# Pairing a minibinder with a strand of a Streptomonospora ATP-binding protein

The target was an ATP-binding protein from Streptomonospora, or possibly one domain of it.

Target sequence: MTTPPVLVTSRVFYAHPASVADARHWMVASLNTAGIAVPEERRAAAVLLCSEATTNAVLHTTDTTWFRVFLHAYPGRIAVQVEDTGGPTRPTLMTAAPTDEHGRGLGLIDHLADEWGPRPTGPGIYYVITWSTQEVYA

Starting binder, 88 residues: DEYKRRVEAKDEDGKRYIVELEIYENDDGNPRIKIEVYLKDPDDPGIYYHVDSVIINRESFDKNEIRRIVRNVLKQYGLEDILDELLQ

Predicted starting complex, target first:
């Protein structure tokens, strides 16, 4: 049984260090626009991990200069995917060895995410942040 | 039961966009707002890039909430001036 999401959004960013902050601001703005109550510590974690995941995408882009962020929000759950495409039309396969330069930036995601890994549908990574909905109105 | 609107817009830098707004009920009867933003290729009039997609699902929307949602998406592209045209 699948619970439908409250928000489904995605946005393409130029793969440049400045776009990491843009992705954070876009994520916060999107959650606020959808009116999703997220406990502050869970929101801060989701935003911090957005910075880590999009920084990783910037480091992996070699041909074209785009990455895409998908944000799916549910009651009690945020799922984020960062597509490492090299451009809007071509996904780039992401395979990371734990010891290479690209893998080293993922330690924070491993620490703070409730779930993370490679995207099942293409190149890039995903992470999940969860919380209890019993505390949504406090 | 469906509201659909498509508006061409230009930002202050001259970039051309197509914004599509759809408000409809999904299969379980709950309303959805869907906003798609396309950037037109400056050199080829038949080519568009899909740069933003937003779908919001609720048990209900009032008109002020719909307007706020659409305004917030348009603001990210500097296109707030087409808000009234989208929501006619």
């Amino acid at each position: 049984m699948t619970t439908p999401p409250v928000l489904v959004t995605s946005r393409v960013f130029y793969a440049h260090p400045a776009s990491v902050a843009d992705a954070r601001h876009w994520m916060v703005a999107s959650l606020n626009t959808a009116g999703i109550a997220v406990p502050e510590e869970r929101r801060a974690a989701a935003v911090l991990l957005c910075s880590e995941a999009t920084t990783n995408a910037v480091l992996h882009t070699t041909d074209t200069t785009w990455f895409r962020v998908f944000l799916h929000a549910y009651p009690g759950r945020i799922a984020v995917q960062v597509e490492d495409t090299g451009g809007p039309t071509r996904p780039t396969l992401m395979t990371a060895a734990p010891t290479d330069e690209h893998g080293r930036g993922l330690g924070l995601i491993d620490h703070l995410a409730d779930e993370w890994g490679p995207r099942p549908t293409g190149p890039g990574i995903y992470y999940v942040i969860t919380w209890s909905t019993q505390e949504v109105y406090a | 039961d469906e509201y659909k609107r498509r508006v061409e817009a230009k930002d202050e830098d001259g970039k051309r966009y197509i914004v599509e707004l759809e408000i409809y009920e999904n299969d379980d009867g709950n309303p959805r707002i869907k906003i798609e933003v396309y950037l037109k290729d400056p050199d080829d009039p038949g080519i568009y890039y899909h740069v933003d997609s937003v779908i919001i699902n609720r048990e209900s929307f009032d008109k002020n909430e719909i307007r706020r949602i659409v305004r917030n998406v348009l603001k990210q592209y500097g296109l707030e001036d087409i808000l009234d045209e989208l929501l006619q």

The site comprised the target's N-terminal loop (Thr2 to Pro5), the following strand (Val6 to Val12), Arg68 on another strand, and a helix face bearing Trp26, Ala29, Ser30, Thr33 and Ala34. The binder's fourth strand paired with the target's strand through backbone hydrogen bonds, while its first helix met the target's helix.

All structures and binding effects here came from computer models, not measurements. Each round altered the parent, meaning the best design up to that point, and was compared with it.

## The helix contact and the paired strands

In round 1, the p.Arg68Asp variant's predicted grip on the target was looser than before. The binder's Arg68, on its first helix, had only grazed target Thr33, and with aspartate the complex could not be modelled with confidence. The structural cause therefore remained unknown, and arginine stayed.

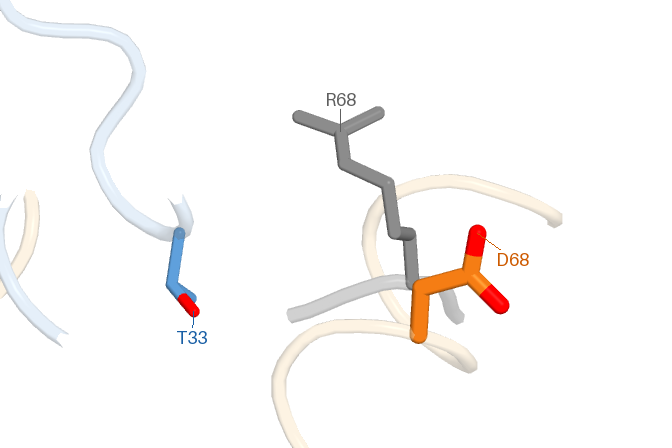
Binder p.Arg68Asp near target Thr33, with the old side chain gray, the new one orange and target residues blue. These views use one predicted model apiece and draw its polar contacts as dashes; only those that persist from model to model count as bonds in the text.

Round 2 made p.Val54Met, and the computed call was better. In the binder's pairing strand, valine had hardly reached target Leu7, Val8 and Thr9. Methionine packed against Leu7, Thr9 and Ser30, although binder Ile56 lost contact with Leu7. The longer, flexible side chain probably filled space between the target's strand and helix. Met54 was carried forward.

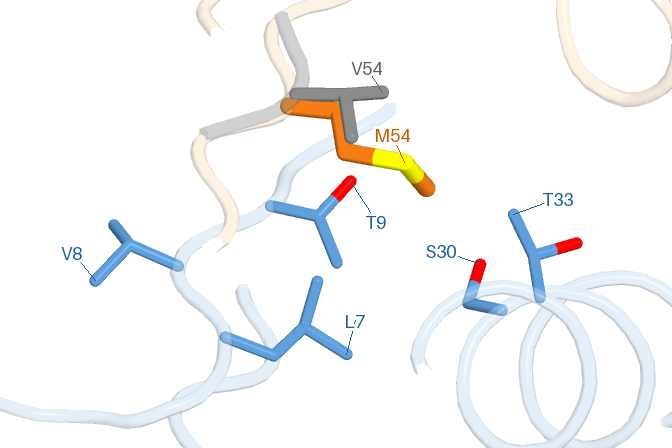
Binder p.Val54Met with target Leu7, Val8, Thr9, Ser30 and Thr33.

In round 3, p.Asn57Thr was predicted to strengthen binding. At the end of the binder's strand, threonine kept the backbone pairing with target Val6 but gave up asparagine's hydrogen bond to the Pro5 backbone. Binder Arg58 now packed against Pro5. Threonine's preference for strands may have outweighed the lost bond, and Thr57 joined the parent.

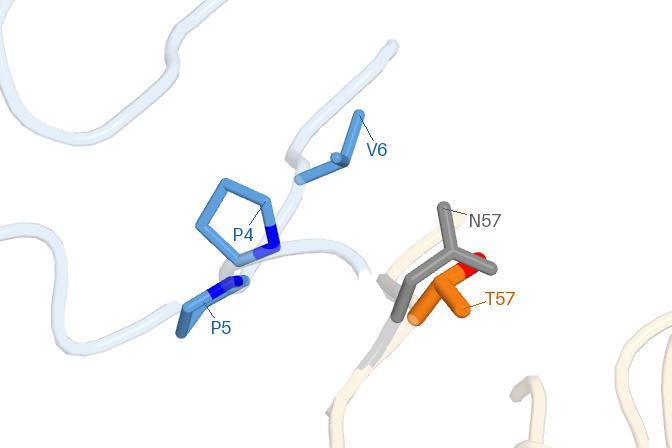
Binder p.Asn57Thr with target Pro4, Pro5 and Val6.

The modelled consequence of p.Val51Thr in round 4 was roughly preserved binding. This strand position kept its backbone pairing with target Val12 but lost its packing there, while binder Glu59 gained contact with target Thr2. The backbone seemed to matter more than the side chain, and valine was retained.

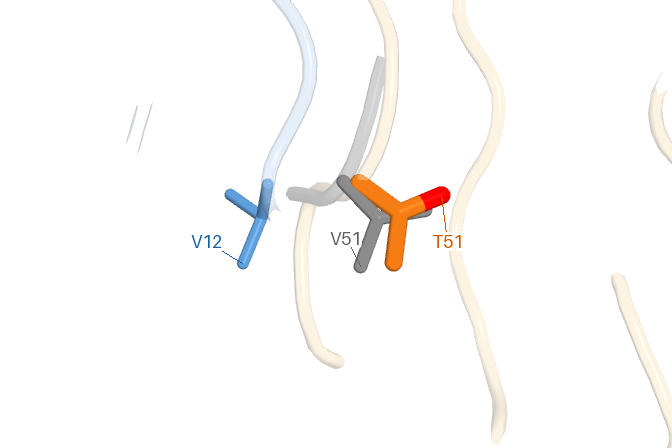
Binder p.Val51Thr beside target Val12.

Judged against the parent, round 5's p.Asp52Met variant had a firmer predicted hold. Aspartate, in the binder's strand, had merely brushed target Thr9, Ser10, Arg11 and Trp26. Methionine packed against Arg11, plausibly because it could reach along the nonpolar part of that side chain. Binder His50 also gained a hydrogen bond to target Arg68, and binder Glu59 packed against Thr2. Met52 was adopted.

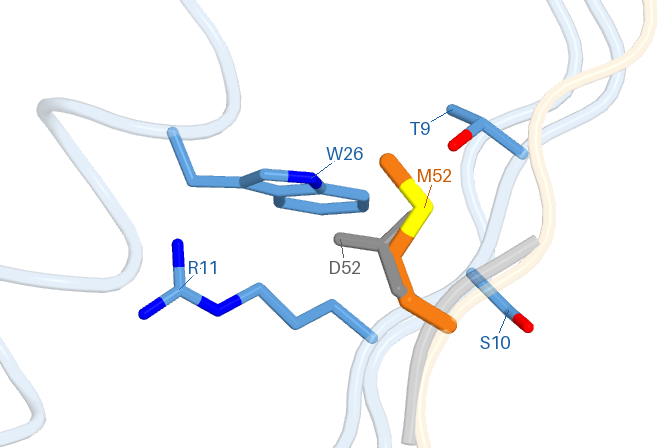
Binder p.Asp52Met with target Thr9, Ser10, Arg11 and Trp26.

After p.Ile55Phe in round 6, predicted binding deteriorated. Both residues paired with target Val8 through the backbone. Binder Ser53 gained a hydrogen bond to target Ser10, but Met52 came away from target Arg11. The bulky ring may have disturbed how the strand sat, though the contacts gave no clear cause. Isoleucine stayed.

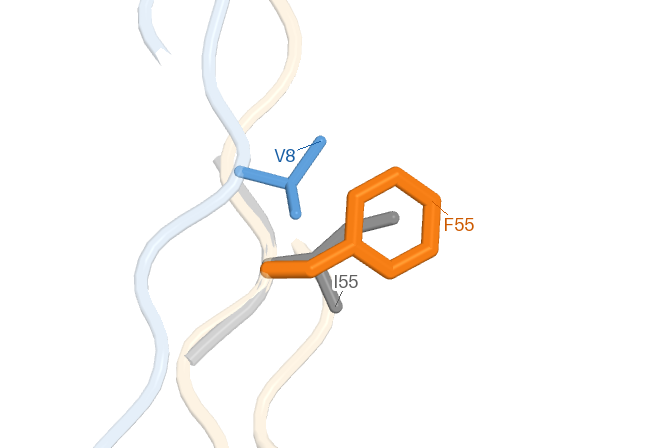
Binder p.Ile55Phe beside target Val8.

The p.Ile56Val variant of round 7 was expected to grip more loosely than the parent and was dropped. Either side chain packed from the binder's strand against target Ala34. Valine is one carbon smaller and perhaps filled this hydrophobic spot less completely.

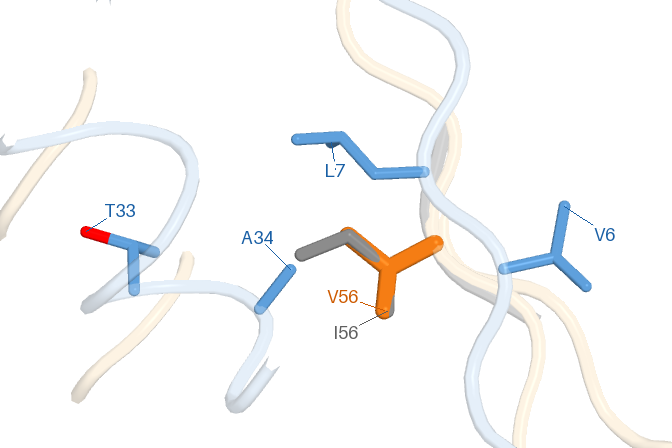
Binder p.Ile56Val with target Val6, Leu7, Thr33 and Ala34.

For p.Met52Glu in round 8, the computed call was no real difference. Glutamate kept the packing against target Arg11 and added a salt bridge to it, along with a hydrogen bond to Trp26. The cost of stripping water from a charge may have offset those bonds. Because glutamate matched methionine, the original aspartate's shortcoming was more likely length than charge. Met52 remained.

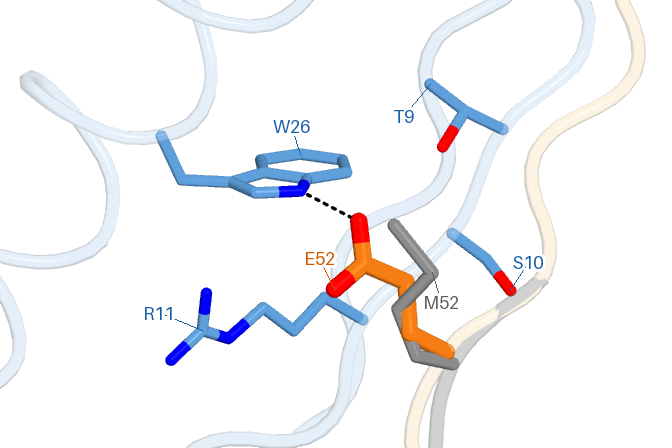
Binder p.Met52Glu with target Thr9, Ser10, Arg11 and Trp26.

## The strand and its adjoining loop

In round 9, p.Ile56Val together with p.Glu59Gln was predicted to weaken binding. Binder Val56 still met target Ala34, and Gln59, in the loop after the strand, met target Thr2 as glutamate had. Binder Arg58 gained a hydrogen bond to the Ala34 backbone. The result was consistent with the penalty for valine alone, and neither substitution was kept.

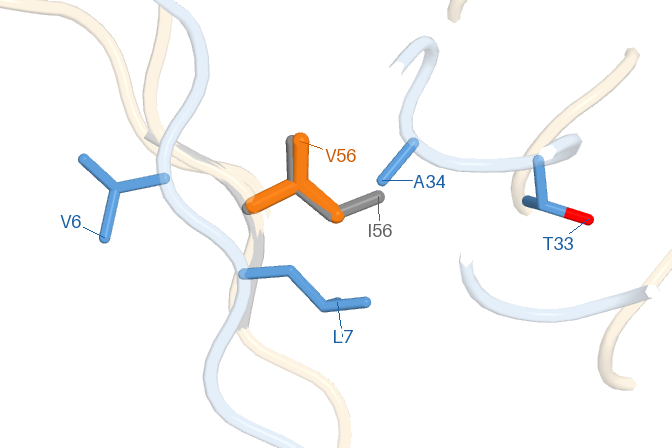
Binder p.Ile56Val with target Val6, Leu7, Thr33 and Ala34.

Round 10 introduced p.Glu59Ala, whose computed consequence was essentially preserved binding. The binder's loop residue now packed against target Thr3 instead of Thr2. Removing the charge and most of the side chain made little difference, suggesting a peripheral contact. The parent kept glutamate.

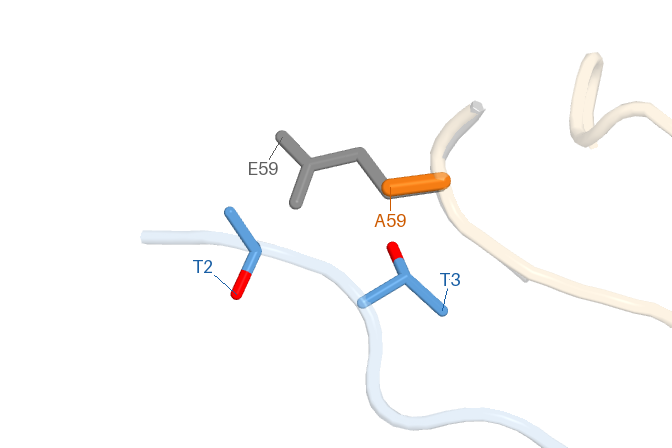
Binder p.Glu59Ala with target Thr2 and Thr3.

Against the parent, the p.Met54Val variant of round 11 had a far looser predicted hold. Valine again only skimmed target Leu7, Val8 and Thr9. Binder Ile56 shifted from Ala34 to Leu7, Arg58 traded Pro5 packing for a hydrogen bond to the Thr33 backbone, and His50 lost a hydrogen bond to target Arg68. These scattered changes suggested that Met54 helped seat the whole strand, and it was retained.

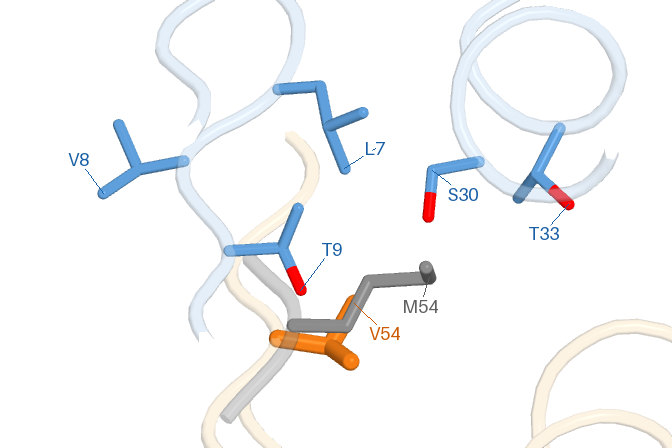
Binder p.Met54Val with target Leu7, Val8, Thr9, Ser30 and Thr33.

Modelled binding after p.Met52Tyr in round 12 remained comparable. Tyrosine also packed against target Arg11, and binder Val51 gained packing with Val12. However, binder Met54 lost Leu7 and Ser30, and His50 lost a hydrogen bond to target Arg68. An aromatic ring apparently supplied enough reach without any net gain, so methionine stayed.

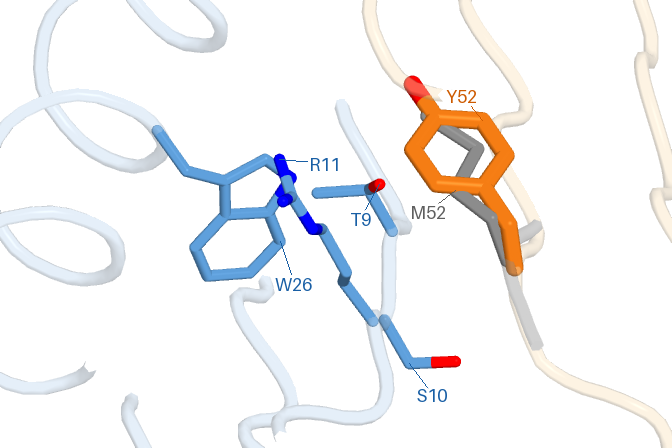
Binder p.Met52Tyr with target Thr9, Ser10, Arg11 and Trp26.

## The helix face and the flanks of the strand

Round 13's p.Ile69His variant had a looser computed grip and was set aside. Isoleucine had packed from the binder's helix against target Thr33, which the flatter, more polar histidine scarcely touched. Binder Arg58 gained a hydrogen bond to the Thr33 backbone, but His50, Met52 and Met54 lost contacts with target Arg68, Arg11 and Ser30, respectively. Nonpolar packing here probably steadied the wider interface.

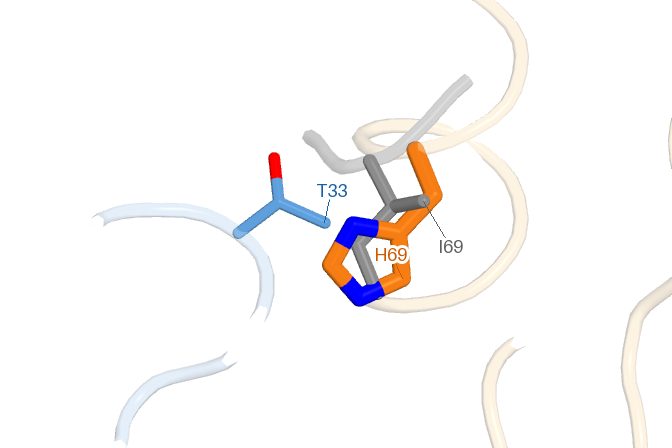
Binder p.Ile69His beside target Thr33.

Round 14 made p.Ile55Val, with a predicted call of little difference, and isoleucine was kept. Backbone pairing with target Val8 survived, while binder Met52 lost its packing against Arg11. That same loss had accompanied phenylalanine, so it could not alone explain round 6. Position 55 seemed to suit β-branched side chains, which favor strands.

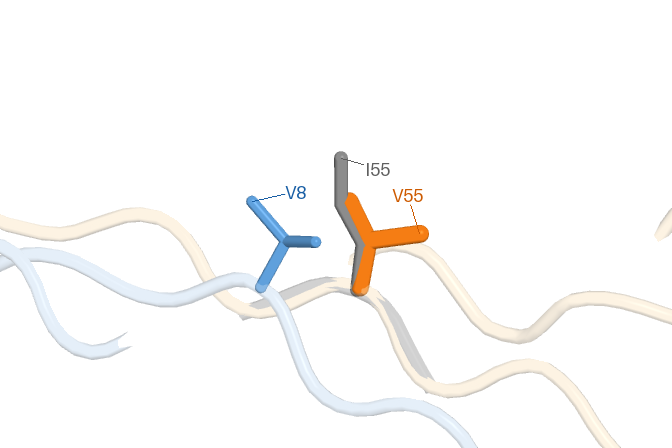
Binder p.Ile55Val beside target Val8.

In round 15, p.Glu59Asn was predicted to leave binding about unchanged. Like alanine, asparagine moved this loop contact from target Thr2 to Thr3, again suggesting a permissive position. Glu59 remained.

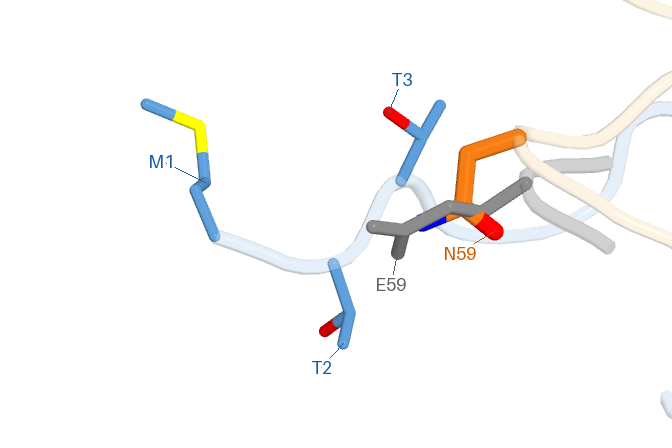
Binder p.Glu59Asn with target Met1, Thr2 and Thr3.

The expected consequence of p.Arg58Glu in round 16 was greatly weakened binding, and it was discarded. The binder's loop still packed against target Pro5, but His50 lost a hydrogen bond to target Arg68 and Met52 left Arg11. The local contacts did not explain so large an effect, though the reversed charge may have been responsible.

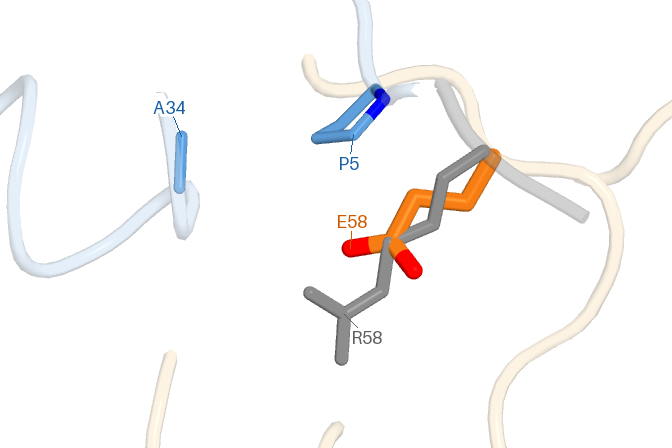
Binder p.Arg58Glu with target Pro5 and Ala34.

Round 17 combined p.Arg58Lys with p.Asn72Phe, and the variant's predicted hold was firmer than the parent's. Lysine preserved the loop's positive charge and its packing against target Pro5. On the binder's helix, phenylalanine replaced asparagine's hydrogen bond to target Thr33 with packing across Ala29, Ser30 and Thr33, small residues that leave room for a ring. Binder His50 lost a hydrogen bond to target Arg68. The broader packing offered a plausible explanation, but neither substitution was tested alone. Both were carried forward.

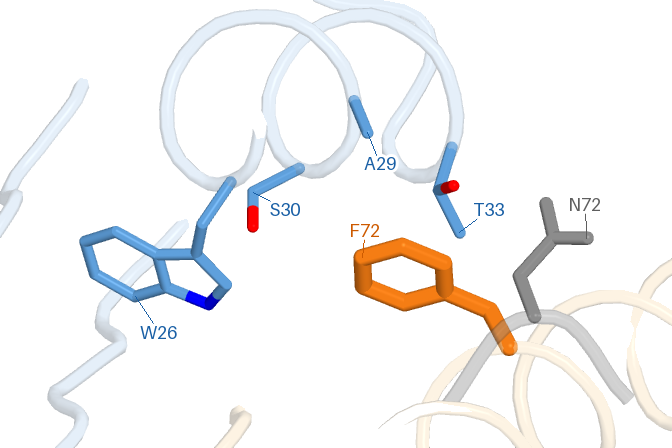
Binder p.Asn72Phe with target Trp26, Ala29, Ser30 and Thr33.

With p.Val51Glu and p.Ile56Leu in round 18, computed binding remained comparable. Binder Glu51 kept the backbone pairing with target Val12, and Leu56 packed against Leu7 and Ala34, as isoleucine did in this parent. Binder Met54 shifted from Ser30 to Thr33, and His50 regained its bond to target Arg68. Leucine, unlike valine, preserved isoleucine's volume, which may have been why the pair was tolerated. Neither was adopted.

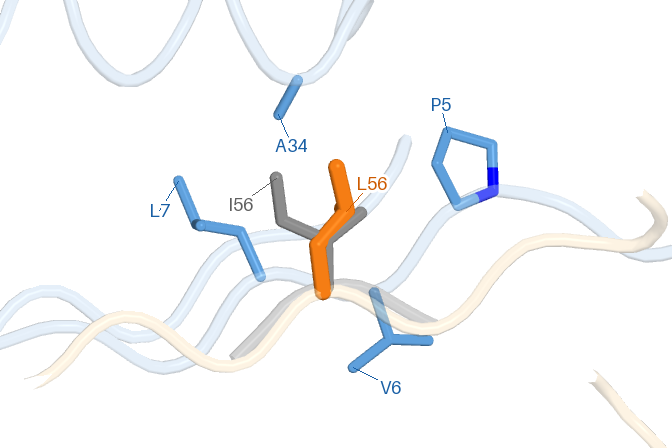
Binder p.Ile56Leu with target Pro5, Val6, Leu7 and Ala34.

In round 19, the variant carrying p.Ser53Thr and p.Glu59Gln was modelled as gripping about as tightly as before. Binder Thr53 kept serine's backbone hydrogen bonds with target Thr9 and Ser10, while Gln59 kept glutamate's packing against Thr2 and its bond to the Thr3 backbone. Binder His50 again recovered its bond to target Arg68. These conservative substitutions changed little, and the parent stood.

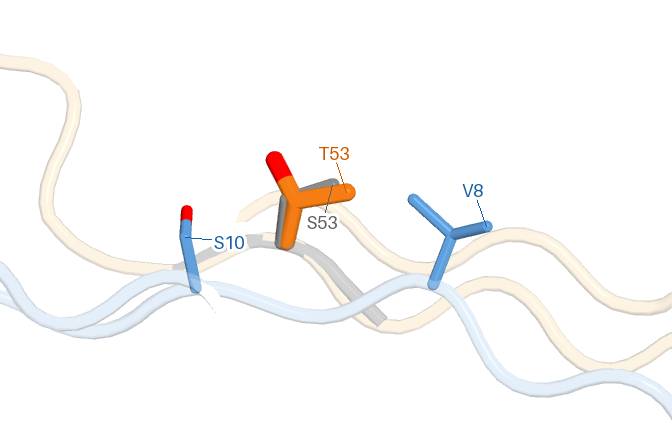
Binder p.Ser53Thr with target Val8 and Ser10.

## The whole interface

The best design came from round 17 and carried p.Asp52Met, p.Val54Met, p.Asn57Thr, p.Arg58Lys and p.Asn72Phe. It was predicted to bind far better than the starting design, and its interface was modelled with confidence.

Final sequence: DEYKRRVEAKDEDGKRYIVELEIYENDDGNPRIKIEVYLKDPDDPGIYYHVMSMIITKESFDKNEIRRIVRFVLKQYGLEDILDELLQ

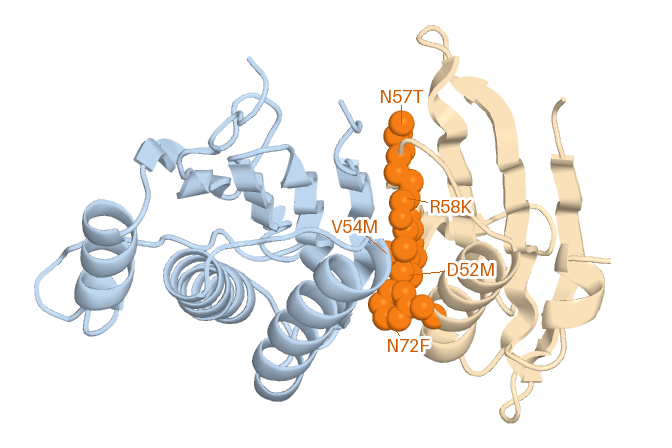
The whole final complex, with the target pale blue, the binder pale orange and the side chains that differ from the start as orange spheres.

The predictions favored a binder strand paired with target Val12, Ser10, Val8 and Val6 through the backbone of positions 51, 53, 55 and 57. Isoleucine or valine suited position 55, threonine was preferred to asparagine at 57, and position 51 was more tolerant.

Between those positions, the models rewarded reach. Binder Met54, spanning target Leu7, Thr9 and Ser30, had the clearest support. Position 52 needed enough length to lie against target Arg11, which methionine, glutamate and tyrosine all supplied, and position 56 favored a hydrophobic side chain of isoleucine's size against Leu7 and Ala34. The target's helix was best covered by binder Ile69 and Phe72, although Phe72 was assessed only with Lys58. In the binder's loop, the favored designs kept a positive residue at 58 beside target Pro5, while 59 could vary.

The predictions argued against valine at binder positions 54 or 56, aspartate at 52, phenylalanine at 55, histidine at 69 and especially glutamate at 58. Aspartate at binder position 68 was also disfavored, though without a reliable structure to show why.